Side-chain changes in a nanobody against a hemerythrin-like protein

The target is a hemerythrin-like domain-containing protein from Bradyrhizobium, or possibly one domain of it: MDRAMELRHLAEAEEHISRADRHLSEQEVRVADLELSGHDTSLARALLETFRLALAQHVAHREHILRELGP

The starting binder is a nanobody: EVQLLESGGGEVQPGGSLRLSCAASGFTFSDYYMSWYRQAPGKQREWVSVISPEGITAYAESVKGRFTISRDNAKNTLYLQMSSLRAEDTAVYYCTSIGPTDDGTIFLPEYWGQGTLVTVKP

In silico complex, binder last:
């Protein structure tokens, strides 16, 4: 029962990682487009930094769940 | 209906401190990135700070180390703690919510408050 709950938490964490990866990739394109167009990039770069940190947090959370599950 | 209501502006001496608040309603506050912008007289609106749903923060270089953005998701309230204020910080400060477009690929300001005036005396 505890293991089944942890496996569901793992699936959720992996979904969060997948969405965060997509958002990160899309935001990298957005920053490049703004830069090529000569527009201000300050908010877009700030969001990119926050997306990188959010991805790192989701990865750390998944690693915690994997440690709880064990071999 | 989305509402963003800023408060806490006022007059302050150089080097002083103020705390701005933004009460939010009409959307799921805890799911949104929230941001502060400001507009000085005769200038374009400029980005000040952003905070993620999880509490990850970023700041414009001009305010880094002096301003702190925070949020209380239980109270649907965004904050900006301003310290070491300077004359160039004089502006109307706006709270904004940032959400994805319909295609989910772009995070842009969607909703804006009416603003609160901060005046740093010369």
């Amino acid at each position: 029962m505890d293991r089944a709950m942890e496996l569901r938490h793992l699936a959720e964490a992996e979904e969060h990682i997948s969405r965060a990866d997509r958002h990160l990739s899309e935001q990298e394109v957005r920053v490049a487009d703004l830069e090529l167009s000569g527009h201000d990039t300050s908010l877009a770069r700030a969001l990119l930094e926050t997306f990188r940190l959010a991805l790192a947090q989701h990865v750390a959370h998944r690693e915690h769940i994997l440690r709880e599950l064990g071999p | 209906e989305v509402q963003l209501l800023e408060s806490g502006g006022g007059e302050v001496q150089p080097g002083g401190s103020l705390r701005l608040s933004c009460a939010a309603s009409g959307f799921t506050f805890s799911d949104y990135y929230m941001s502060w912008y400001r507009q000085a007289p005769g200038k374009q609106r400029e980005w000040v700070s952003v905070i993620s749903p999880e509490g990850i923060t970023a700041y414009a270089e001009s305010v880094k180390g002096r301003f702190t953005i925070s949020r209380d998701n239980a109270k649907n309230t965004l904050y900006l703690q301003m310290s070491s204020l300077r004359a160039e910080d004089t502006a109307v400060y706006y709270c904004t919510s940032i959400g994805p477009t319909d295609d989910g690929t772009i995070f842009l300001p969607e909703y804006w408050g009416q603003g609160t005036l901060v005046t740093v005396k010369p």

The site is helical and largely nonpolar. The binder's Tyr33, in CDR1, rests on target Leu47 and Phe51, and its framework Trp47 covers target Ser42, Leu43 and Ala46. In CDR2, Ile56 lies against target Thr50, Leu53, Ala54 and Gln57, while Ala58 meets target Ala46. In CDR3, Ile98 and Pro109 share target Leu43. Numbering is sequential along each chain and follows no antibody scheme. All structures and binding changes here are computed, not measured. Each mutant is built on and compared with the incumbent, the best design so far.

T101S/T105S/F107W is expected to be a stronger binder and becomes the incumbent. In CDR3, Phe107 only grazes target Leu47, whereas the larger Trp107 settles against both that leucine and target Phe51. Ser105 brushes target Arg30, and Ser101 makes no lasting contact. The broader ring is a plausible cause, though it is not tested alone.

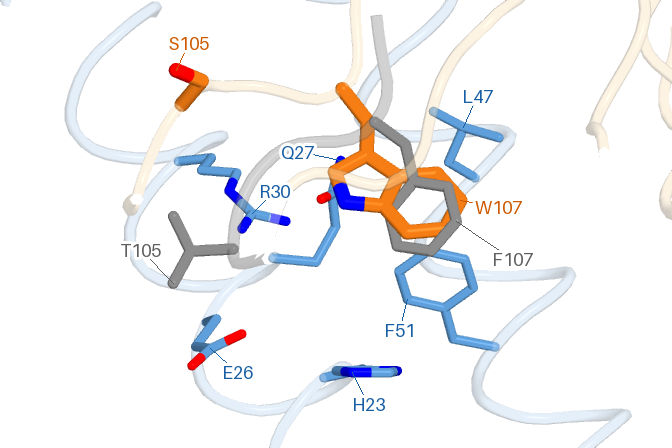
F107W and T105S near target Arg30, Leu47 and Phe51, with old side chains in gray, new ones in orange and target residues in blue. The close-ups each come from a single predicted structure, whose polar contacts are dashed; the description keeps to bonds found in a majority of the models.

With V50M/I56L/I98F, predicted affinity decreases sharply. The binder's Val50 and Ile98 ordinarily sit on target Leu43, and Ile56 on target Thr50, Leu53 and Ala54. The mutant cannot be placed reliably, so crowding by the larger methionine and phenylalanine is only a guess.

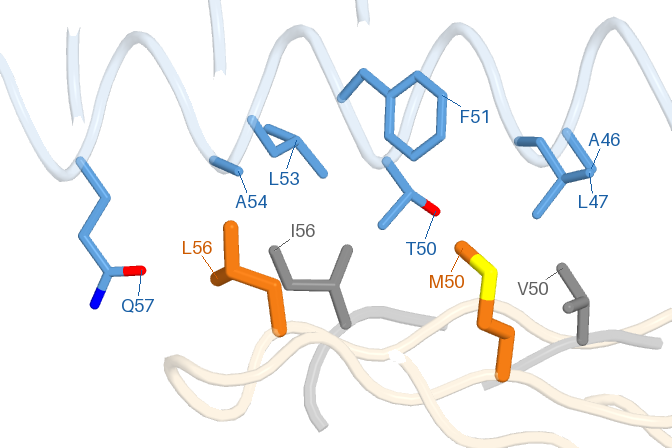
I56L and V50M beside target Ala46, Leu47, Thr50, Leu53 and Ala54.

A58V/P100L/P109K is about level by the score and is not kept. Val58 retains target Ala46 and reaches Glu49, and Leu100 in CDR3 skims target His23, but Lys109 gives up the proline's hold on target Leu43. A gain and a loss may be cancelling.

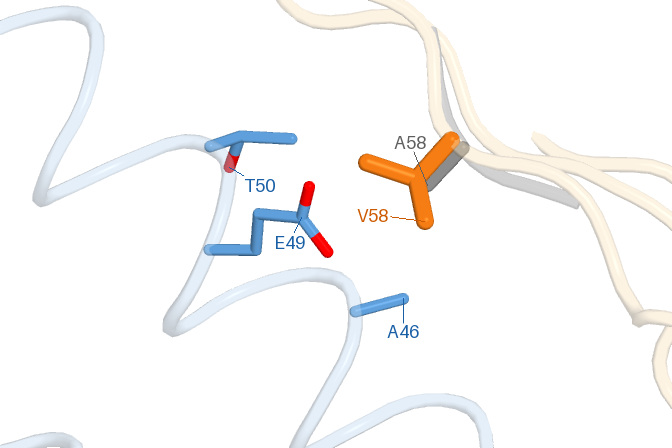
A58V with target Ala46, Glu49 and Thr50.

A58V/P100L is expected to help greatly, and both changes carry forward. Val58 again spans target Ala46 and Glu49, probably filling space that alanine leaves empty, while Leu100 lightly touches target Arg30. The binder's Tyr33 gains packing and a hydrogen bond with target Thr50, and its Gly104 backbone bonds to target Arg30, although Trp47 leaves target Leu43 and Ile106 leaves target Arg30. The previous mutant differs only by P109K, which marks that change as costly.

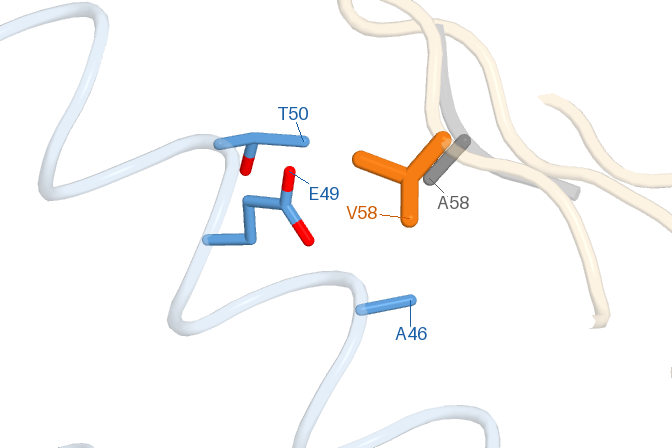
A58V facing target Ala46, Glu49 and Thr50.

P109K/E110Q is inferior by the score. Lys109 loses the proline's light contact with target Leu43, which Gln110 now grazes. The binder's Tyr37 and Trp47 gain packing on that leucine, but Ile106 comes off target Leu34 and Trp107 off target Arg30. Proline restricts the backbone, so replacing it may unsettle CDR3.

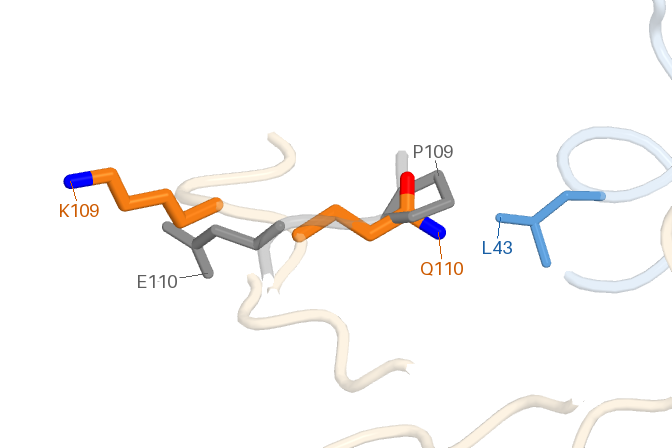
P109K and E110Q near target Leu43, with the old binder overlaid on the new pose.

Y32R/E110Q leaves predicted affinity essentially unchanged, and the incumbent stays. Neither binder position holds a steady contact before or after, which probably explains why altering their charges matters little.

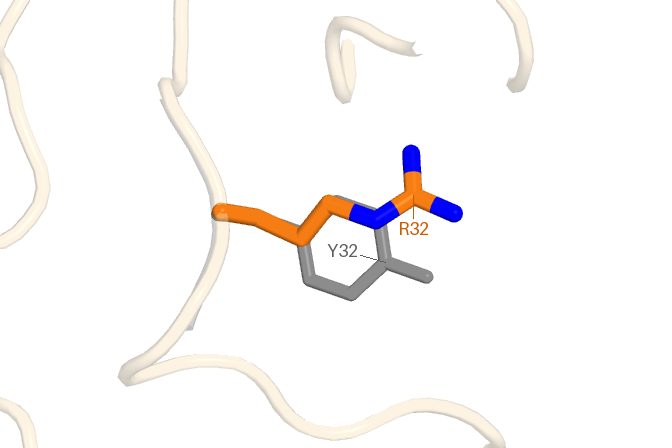
Y32R, with no target residue near enough to draw.

G99R/I106D/P109K is expected to hurt. Ile106's nonpolar contact with target Leu34 gives way to a glancing one between Asp106 and target Arg30. Neither Arg99 nor Lys109 finds a partner, and Tyr33 loses its hydrogen bond to target Thr50. New packing elsewhere, including Leu100 on target Phe51, apparently does not compensate.

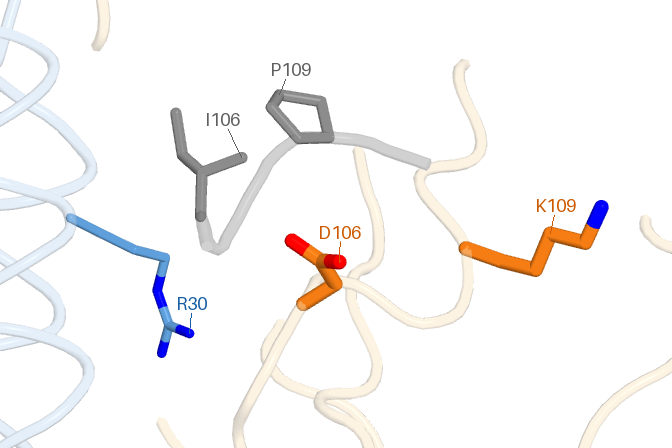
I106D and P109K with target Arg30, the old binder superimposed on the new pose.

G104D/I106L/P109G is expected to be a much weaker binder. Asp104 lacks the glycine's backbone hydrogen bond to target Arg30, and Gly109 loses touch with target Leu43. Binder position 106 shifts from target Leu34 to Arg30, which Trp107 no longer leans on. Removing a glycine at one point and a proline at another changes the shapes a loop can adopt, and may be the trouble here.

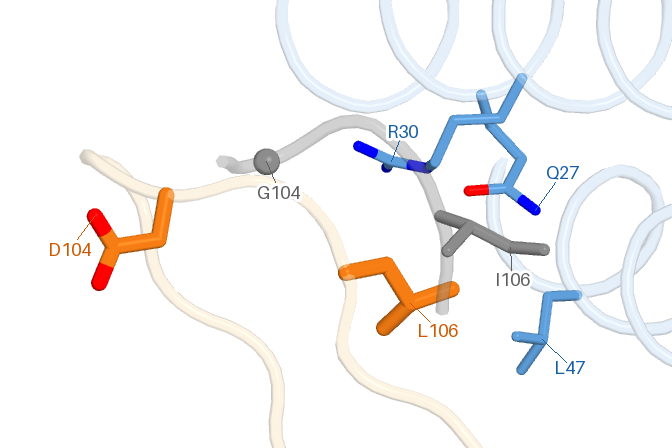
I106L and G104D near target Gln27, Arg30 and Leu47, with the old binder overlaid on the new pose.

For G99R/P109K, predicted affinity decreases steeply. Neither new side chain engages the target, and the losses spread: Tyr33's hydrogen bond to target Thr50, Ile106's contact with target Leu34 and Trp107's with target Arg30. The same pair fares less badly with I106D added, so the aspartate is unlikely to explain that earlier decline.

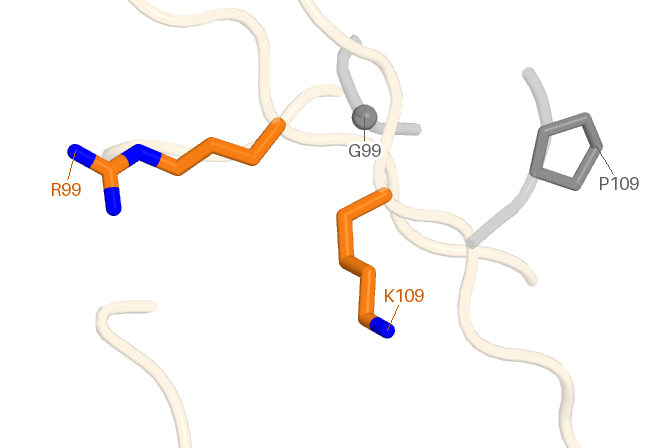
P109K and G99R, with the old binder overlaid on the new pose and no target residue near enough to draw.

W107F/L108G is expected to be a weaker binder. The smaller Phe107 keeps target Arg30 but lets go of Leu47, while binder position 108 grazes target Leu43 as before. Gly104's bond to target Arg30 and Ile106's contact with target Leu34 also disappear. A smaller ring and a looser backbone could each contribute.

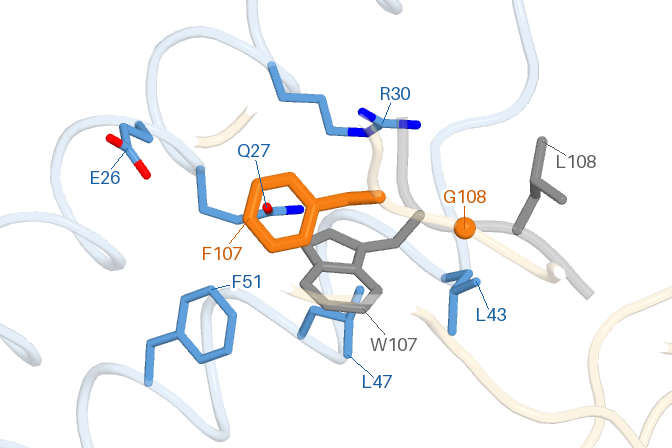
W107F and L108G among target Gln27, Arg30, Leu43, Leu47 and Phe51.

Y33T/V58L/L100D is far inferior by the score. Tyr33 covers target Leu47, Thr50 and Phe51, whereas the short Thr33 scarcely reaches the leucine and makes no hydrogen bond. Asp100 has no stable contact. Leu58 adds packing on target Thr50, but the lost aromatic surface probably matters more.

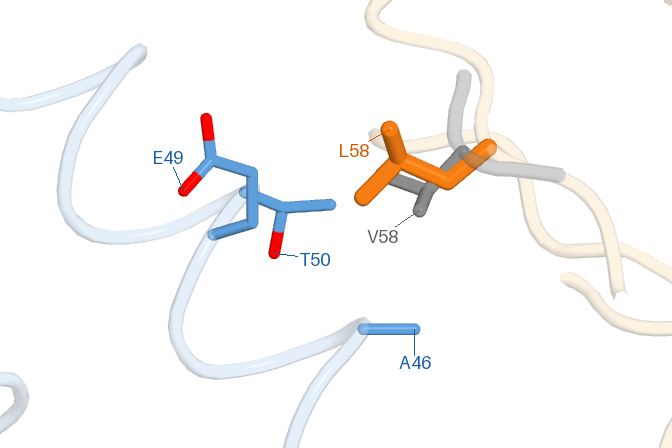
V58L beside target Ala46, Glu49 and Thr50.

V58N/S105E/W107G is expected to hurt badly. Gly107 has no side chain to replace the tryptophan's packing on target Arg30 and Leu47, and Asn58 loses target Glu49. Glu105, despite its complementary charge, only brushes target Arg30, as the serine does. The binder's Val50 and Ile98 also leave target Leu43, suggesting a broad loss of nonpolar fit.

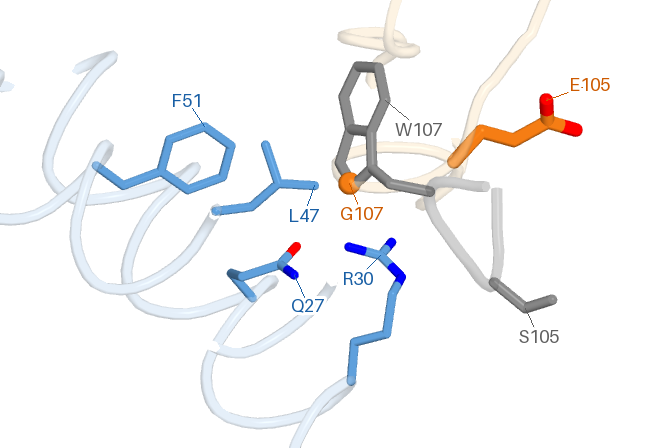
W107G and S105E near target Gln27, Arg30, Leu47 and Phe51.

V58N/W107F/L108G brings a large decrease in predicted affinity. Asn58 forms a hydrogen bond to the backbone of target Ala46 but loses Glu49, and Phe107 retains only a faint contact with target Arg30. The drop exceeds that of W107F/L108G alone, suggesting that the new polar bond is a poor substitute for valine's packing.

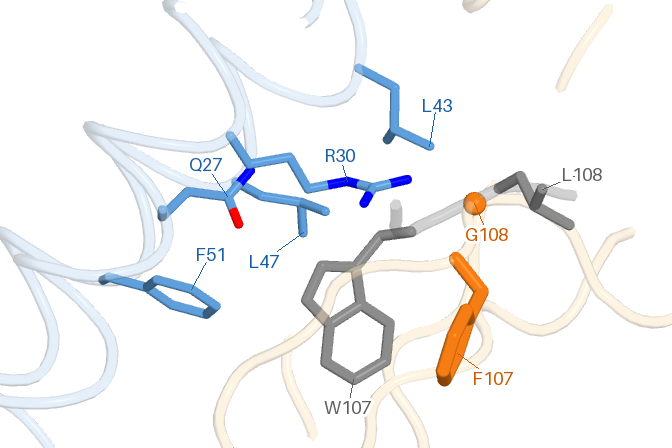
W107F and L108G with target Gln27, Arg30, Leu43, Leu47 and Phe51.

V58I/W107F is expected to be a far weaker binder. Ile58 keeps the valine's partners and adds target Thr50, while Phe107 lies on target Leu47 and Phe51, away from Arg30. These contacts do not readily explain so large a drop, although every mutant that replaces Trp107 fares worse.

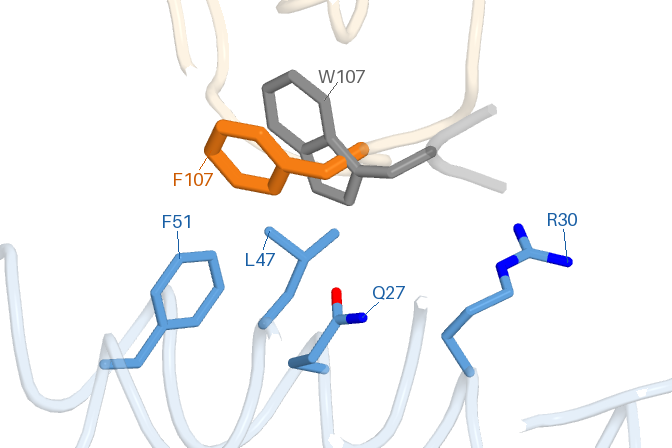
W107F beside target Gln27, Arg30, Leu47 and Phe51.

Y33F/L108F is superior by the score and becomes the incumbent. Phe33 keeps the ring's contacts with target Leu47, Thr50 and Phe51 without the hydrogen bond, which suggests that the tyrosine hydroxyl is dispensable. Phe108, like the leucine before it, only skims target Leu43. Val50 leaves target Leu43 and Ile106 leaves target Leu34, so these contacts do not account for the gain, and neither change can take sole credit.

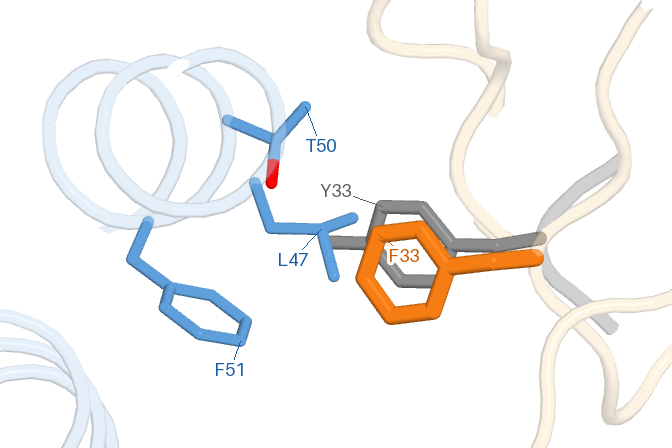
Y33F against target Leu47, Thr50 and Phe51.

With L100H/S105N/P109Y, predicted affinity decreases greatly. Asn105 picks up target His23 and Tyr109 stays on target Leu43, but His100 loses the leucine's light touch on target Arg30. The hydrogen bonds from Gly104 to target Arg30 and from Trp107 to target Gln27 both vanish. As with other replacements of Pro109, an altered loop shape is a plausible cause.

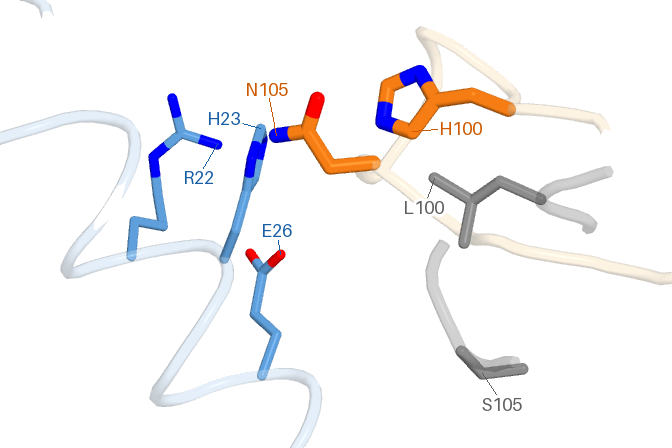
S105N and L100H near target Arg22, His23 and Glu26, with the old binder overlaid on the new pose.

The best design overall carries Y33F/A58V/P100L/T101S/T105S/F107W/L108F and is expected to be a much stronger binder than the start: EVQLLESGGGEVQPGGSLRLSCAASGFTFSDYFMSWYRQAPGKQREWVSVISPEGITVYAESVKGRFTISRDNAKNTLYLQMSSLRAEDTAVYYCTSIGLSDDGSIWFPEYWGQGTLVTVKP

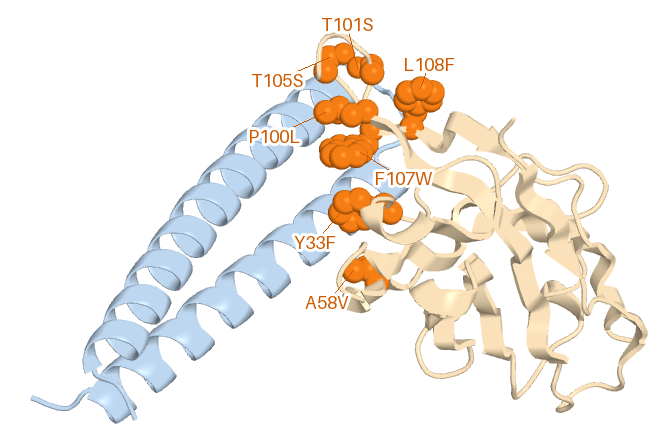
The final complex, with the target in pale blue, the binder in pale orange and side chains that differ from the start as orange spheres.

The predictions favor a binder that covers these helices with closely fitted nonpolar side chains. An aromatic ring at binder position 33 and a tryptophan at 107 share target Leu47 and Phe51, and the tryptophan also lies against target Arg30 and hydrogen bonds to Gln27. A compact valine at 58 suits target Ala46 and Glu49. The binder's Trp47 on target Ser42 and Ala46, Ile56 along target Thr50 to Gln57, and Ile98 on target Leu43 fill out the surface, though none is tested alone. In CDR3, the favored loop keeps Gly104, whose backbone bonds to target Arg30, and Pro109, which meets target Leu43 and may set the loop's shape. Leu100 and Phe108 are worth retaining, although their separate contributions are unknown.

The predictions argue against shrinking Trp107, removing the ring at 33, making 58 polar or replacing Pro109, and they suggest caution about enlarging binder positions 50 and 98 together. No mutant that adds a charged side chain comes out ahead, and a new contact is of doubtful value when it comes at the expense of CDR3's existing fit.